Minibinder variants against the rRNA maturation RNase YbeY

The target is the rRNA maturation RNase YbeY from Candidatus Roizmanbacteria.

Target sequence: MINIISPSRYKVNRKQIRSFVTDILDLNKIILQEPLNIVFIGRTKMRSITAQYKNEKVALPILSFKYNDPIHPLFGELIICYPQVILLAAERNKTVYQTLKQLLDHGIKNLINN

Starting binder sequence: EKEEWKAEKERLLSRFDPKMMERFEKIEQEIFNLMGPPKNDQGEADFLEQLILAMEKMLIEAANQ

Structure prediction before any mutation:
């Protein structure tokens, strides 16, 4: 169960993102028994979240949170700053979706290794 | 708002030297290519906000060198 949460103003192709995530999970032999949340946010919210965790120099526009709470079971949560994804894509001369695929791969692997 | 983003953009540009301006113009073009032409006032604001993010990052990188 993959939940994608995004403001309507972002050009997010939910079908393509679900396909990327499914392929990554399959390659890593993971069957989701709890939901995975993928949350797109703006620059201001990302700053607020990173300030809350202190001393983080954000190198990538994605944060991974693994929850081990039996009351609210989640596989994990990926927080993605959409404006930072666009900037990274522009810097690397790549499409937004090529950049998202790389970030999702990174984020899911972080969830697995925790 | 769009007007606040325009004012912030001009403020940040005043801190750019010619080398930074050349690099910014290339990144601005790539951002425009990825986002496409803005279709309304919100799209223009989103584009301006994106440019401000790029300029802030360039200024931070310059200060760290």
């Amino acid at each position: 169960m993959i939940n994608i949460i995004s403001p309507s103003r972002y050009k997010v192709n939910r079908k393509q993102i679900r396909s990327f995530v499914t392929d990554i999970l399959d390659l890593n032999k993971i069957i989701l028994q709890e939901p995975l949340n993928i949350v797109f946010i703006g620059r201001t919210k990302m700053r607020s979240i990173t300030a809350q965790y202190k001393n983080e120099k954000v190198a990538l526009p994605i944060l991974s949170f693994k929850y081990n709470d039996p009351i609210h079971p989640l596989f994990g949560e990926l927080i993605i700053c959409y404006p930072q994804v666009i900037l990274l894509a522009a810097e690397r001369n790549k499409t937004v979706y090529q950049t998202l695929k790389q970030l999702l791969d990174h984020g899911i692997k972080n969830l697995i290794n925790n | 708002e769009k007007e606040e983003w325009k004012a912030e953009k001009e403020r940040l540009l005043s801190r750019f030297d010619p080398k930074m301006m050349e690099r910014f113009e290339k990144i601005e073009q790539e951002i425009f290519n990825l986002m496409g032409p803005p279709k309304n006032d919100q799209g223009e604001a989103d584009f301006l906000e994106q440019l401000i993010l790029a300029m802030e990052k360039m200024l931070i990188e310059a200060a760290n060198q």

All structures and substitution effects described here come from computational prediction, and none is measured.

1. Variant I27→L is predicted to lower affinity relative to the starting design. In the binder's second helix, isoleucine rests against target E91, whereas leucine meets target A90, and the binder adopts a different pose. That shift makes the loss hard to assign to any one contact. The starting design remains the running best.

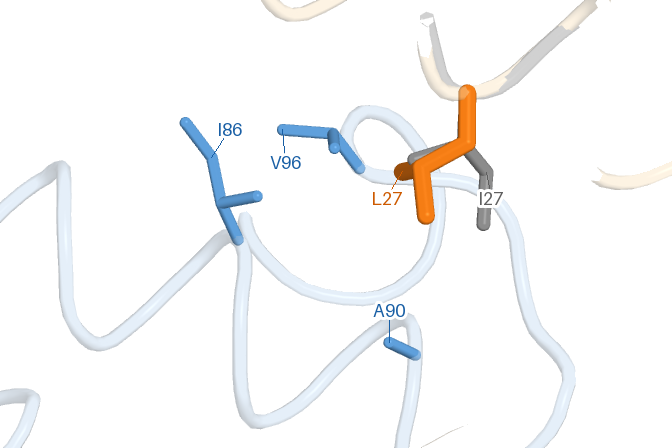
I27→L near target I86, A90 and V96, with the old binder laid onto the new pose, the old side chain gray, the new one orange and target residues blue. The close-ups each come from a single predicted structure, whose polar contacts are dashed; the text follows the consensus of the predictions, so the two can differ.

2. For I27→L/E30→K, the predicted effect on binding is favorable. Binder L27 now touches target L87 and A90 as well as E91, while K30, a turn along the helix, keeps glutamate's contact with target A90. Since leucine alone ranks lower, lysine appears to help in this pairing, perhaps by replacing a negative charge near target E91. Both substitutions are carried forward.

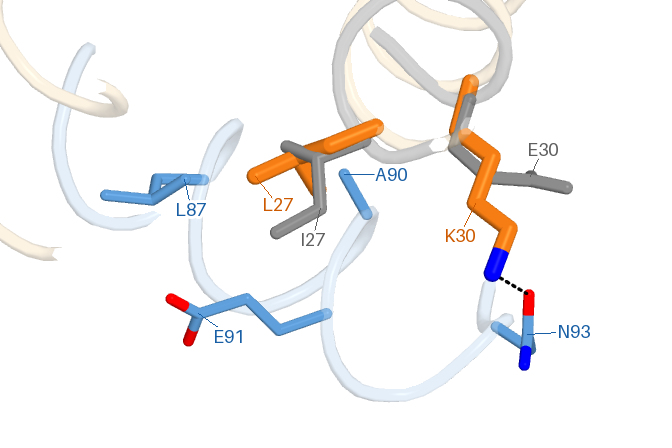
I27→L/E30→K with target L87, A90, E91 and N93.

3. The modelled result for I31→F is a large loss in binding relative to the running best. Binder I31, in the second helix, only grazes target I86, L87 and A90. With phenylalanine the binder cannot be placed reliably, which may mean that a rigid ring does not fit here. Isoleucine stays.

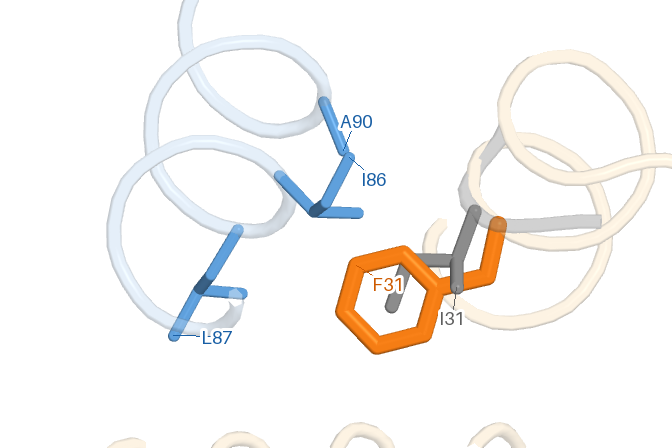
I31→F laid onto the earlier design's pose, with target I86, L87 and A90.

4. This round examines M35→V/K57→R, and predicted binding is essentially unaffected. In the second helix, valine keeps methionine's contact with target I86, but the backbone hydrogen bond to target K11 disappears. In the third, arginine retains lysine's contact with target L87 and salt bridge to E91, trading close packing against E91 for a hydrogen bond to target Q84. The substitutions could be individually neutral or could offset each other, and neither is kept.

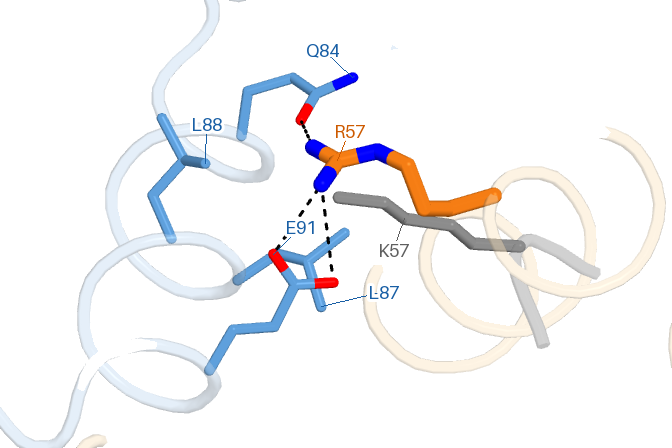
K57→R with target Q84, L87, L88 and E91.

5. Given L53→G, binding is expected to be greatly diminished. From the third helix, leucine lies against target R43, P83, Q84 and L87. Glycine hardly reaches R43, and binder K57 also stops packing against target E91. Removing the side chain probably leaves a gap in the interface, and glycine may also loosen the helix. Leucine is retained.

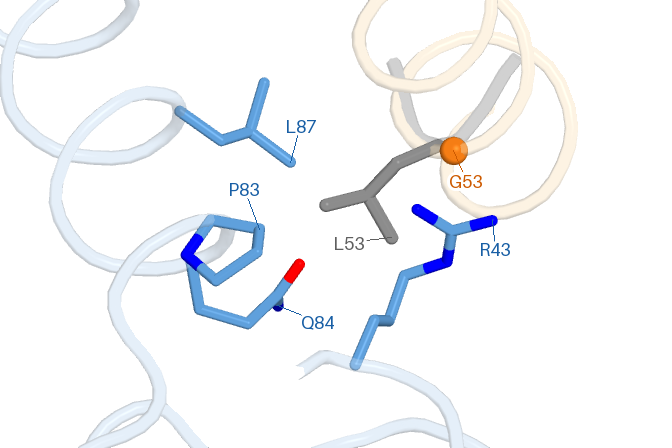
L53→G with target R43, P83, Q84 and L87.

6. With I31→V in place, predicted binding is far weaker than for the running best. Valine, one carbon smaller, still brushes target I86 and A90 but no longer reaches L87. So small a change in contacts does not explain so large a drop. The substitution is set aside.

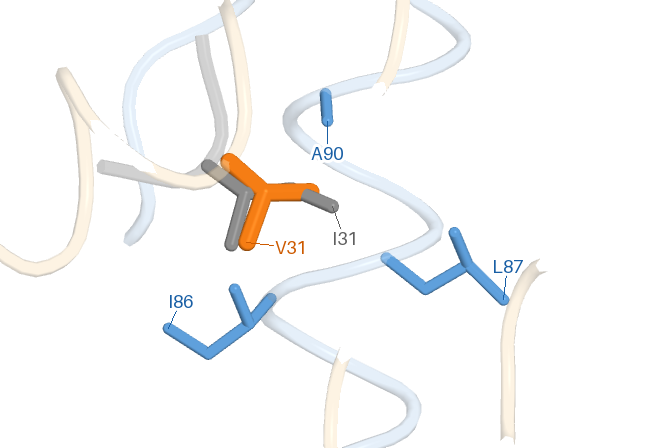
I31→V with target I86, L87 and A90.

7. Variant K30→R is predicted to enhance affinity. Lysine simply leans on target A90, while arginine keeps that contact, forms a hydrogen bond to the A90 backbone and extends to target N93. Its broad guanidinium group plausibly reaches the backbone carbonyl more readily than lysine's amine does. R30 joins the running best.

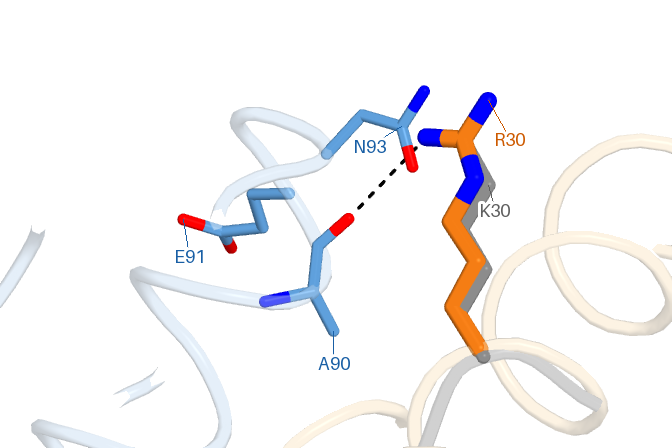
K30→R with target A90, E91 and N93.

8. For I31→N, the computed effect on binding is strongly unfavorable. Isoleucine makes glancing contact with target I86 and A90, and the asparagine variant yields no dependable arrangement of the complex. A polar amide is probably ill suited to these nonpolar neighbors, so I31 remains.

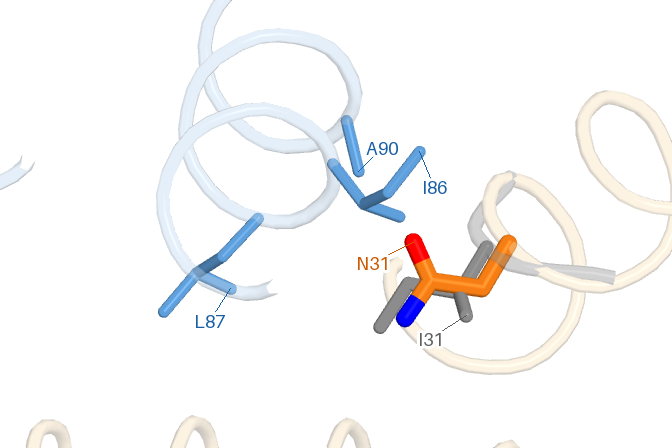
I31→N laid onto the earlier design's pose, with target I86, L87 and A90.

9. The prediction for Q50→F is a large loss in binding relative to the running best. Glutamine, in the third helix, touches target P83 and I86 and forms a hydrogen bond to the P83 backbone. Phenylalanine still touches both and adds target Y82, but lacks the bond. Elsewhere, binder Q42 and E49 engage target R9 and R43 respectively, binder E61 is no longer near the like charge of target E91, and binder M35 loses target I86. The bulky ring may disturb the fit despite the added contacts, and it is not kept.

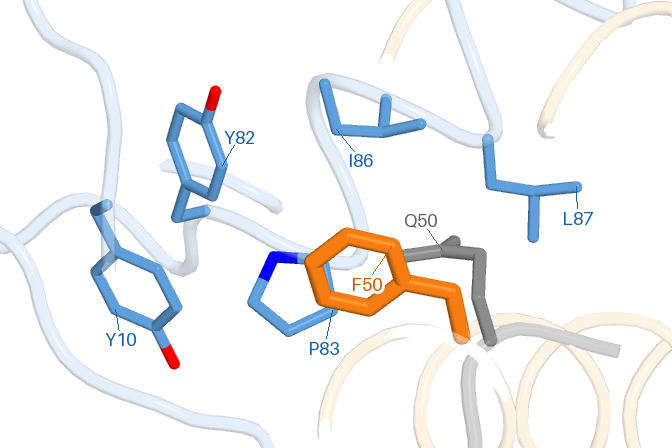
Q50→F with target Y10, Y82, P83, I86 and L87.

10. Here I31→M is examined, and modelled binding is about unchanged. Methionine settles against target I86 and L87, where isoleucine only skims I86 and A90, but binder L27 loses its contact with L87. The flexible nonpolar chain seems to redistribute packing without a net gain. The running best keeps I31.

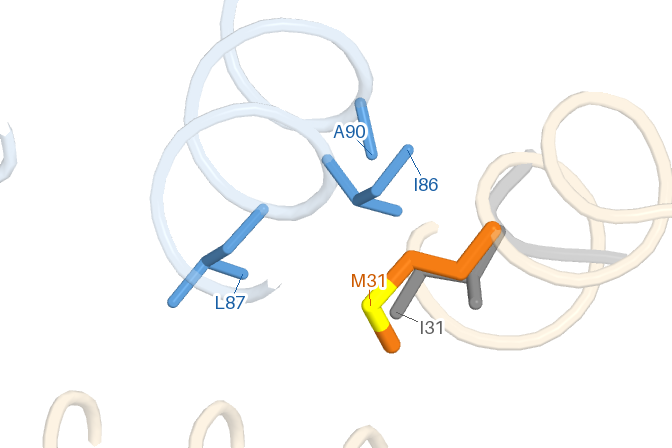
I31→M with target I86, L87 and A90.

11. Given R30→H, binding is expected to be diminished. Histidine preserves both the contact with target A90 and the hydrogen bond to its backbone, but falls short of target N93. Its shorter reach or largely neutral charge may account for the difference. Arginine stays.

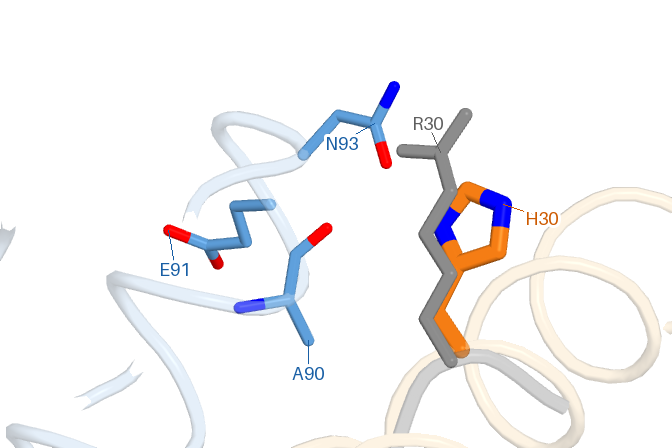
R30→H with target A90, E91 and N93.

12. With M35→Y in place, computed binding is much weaker than for the running best. Methionine sits against target I86 and makes a backbone hydrogen bond to target K11, while tyrosine loses the bond and scarcely meets I86. The valine variant in round 4 also loses that bond at no net cost, so poor accommodation of the ring is the likelier cause. M35 is retained.

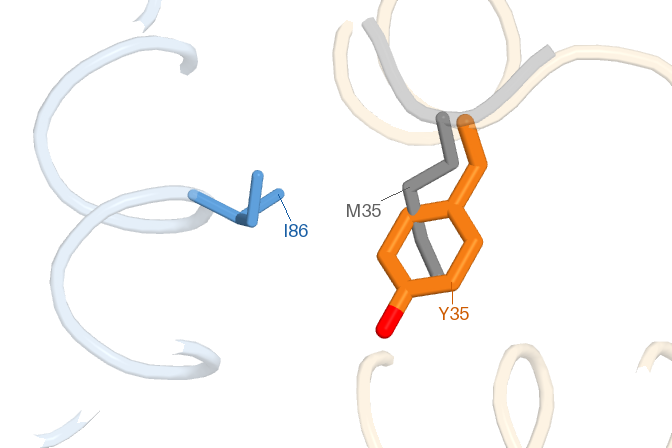
M35→Y with target I86.

13. Variant R30→D is predicted to lower affinity sharply. Arginine bonds to the backbone of target A90 and touches N93, but with aspartate the complex is too uncertain for contacts to be assigned. A short acidic side chain cannot donate that hydrogen bond and may be repelled by target E91. The running best is unchanged.

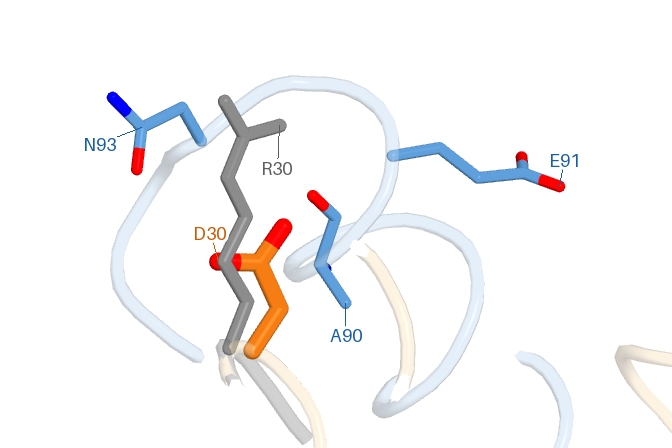
R30→D laid onto the earlier design's pose, with target A90, E91 and N93.

14. For L27→R, the predicted effect on binding is very unfavorable. Arginine keeps leucine's contacts with target A90 and E91 and adds a salt bridge to E91, but gives up target L87. The new charge pair apparently does not make up for the lost nonpolar packing. Leucine stays.

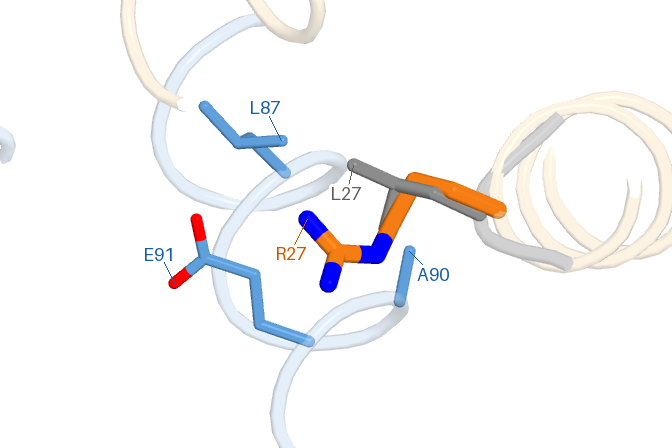
L27→R with target L87, A90 and E91.

15. The modelled result for Q50→V is a gain in binding over the running best. Valine forgoes the hydrogen bond to the target P83 backbone and contacts L87 in addition to P83 and I86. Binder Q42 picks up target R9, and binder E49 meets target R43 and bonds to its backbone. Meanwhile binder R30 loses target N93, and binder L53 and K57 lose target L87. The Q42 and E49 contacts also appear with phenylalanine, so valine's compact fit on this nonpolar patch is the more plausible explanation. V50 is carried forward.

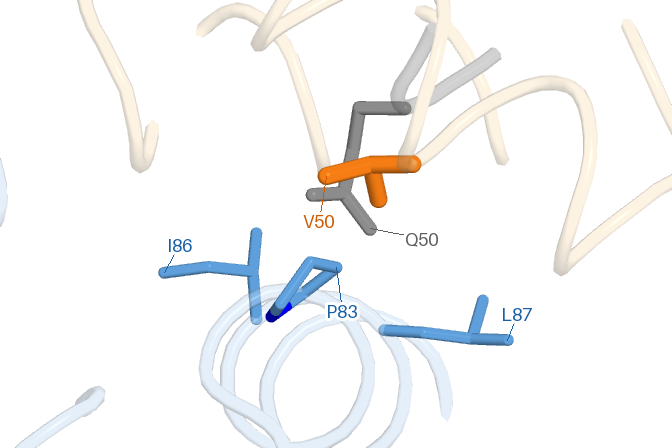
Q50→V with target P83, I86 and L87.

16. This round examines Q42→Y, and predicted binding is diminished. Glutamine, in the third helix, lies against R9 in a target loop, whereas tyrosine finds no consistent partner on the target. Losing that contact may explain the decline, and Q42 is kept.

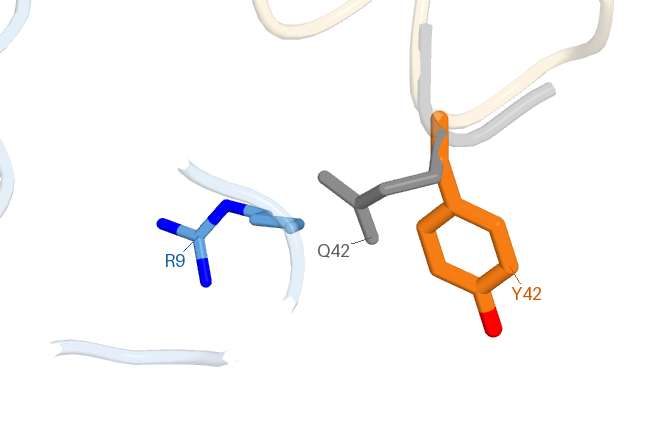
Q42→Y with target R9.

The best design overall is that of round 15. It carries I27→L/E30→R/Q50→V relative to the starting design and ranks far above it in predicted binding.

Final binder sequence: EKEEWKAEKERLLSRFDPKMMERFEKLEQRIFNLMGPPKNDQGEADFLEVLILAMEKMLIEAANQ

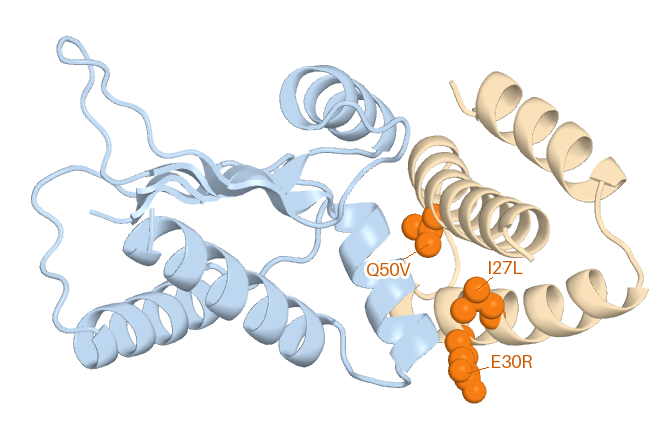
The whole final complex, with the target pale blue, the binder pale orange and the side chains of I27→L/E30→R/Q50→V as orange spheres.

The predictions favor a binder whose second and third helices cover the target's nonpolar patch of P83, I86, L87, A89 and A90 with aliphatic side chains. Binder L27, L34, M35, V50, L53 and A54 supply that cover, although positions 34 and 54 are not varied. Position 50 does best with compact valine, and position 53 strongly prefers leucine to glycine. Leucine at 27 is favored in combination with a basic residue at 30, where arginine, bonded to the target A90 backbone, ranks highest. Position 31 is sensitive despite its light contact and accepts only isoleucine or methionine among the residues tried.

Around this patch, the favored design places polar partners: binder Q42 and D46 at target R9, binder E49 and E56 at target R43, and binder K57 at target E91. The predictions argue against aromatic rings at binder positions 31, 35, 42 and 50, valine or asparagine at 31, histidine or an acidic residue at 30, arginine at 27 and glycine at 53.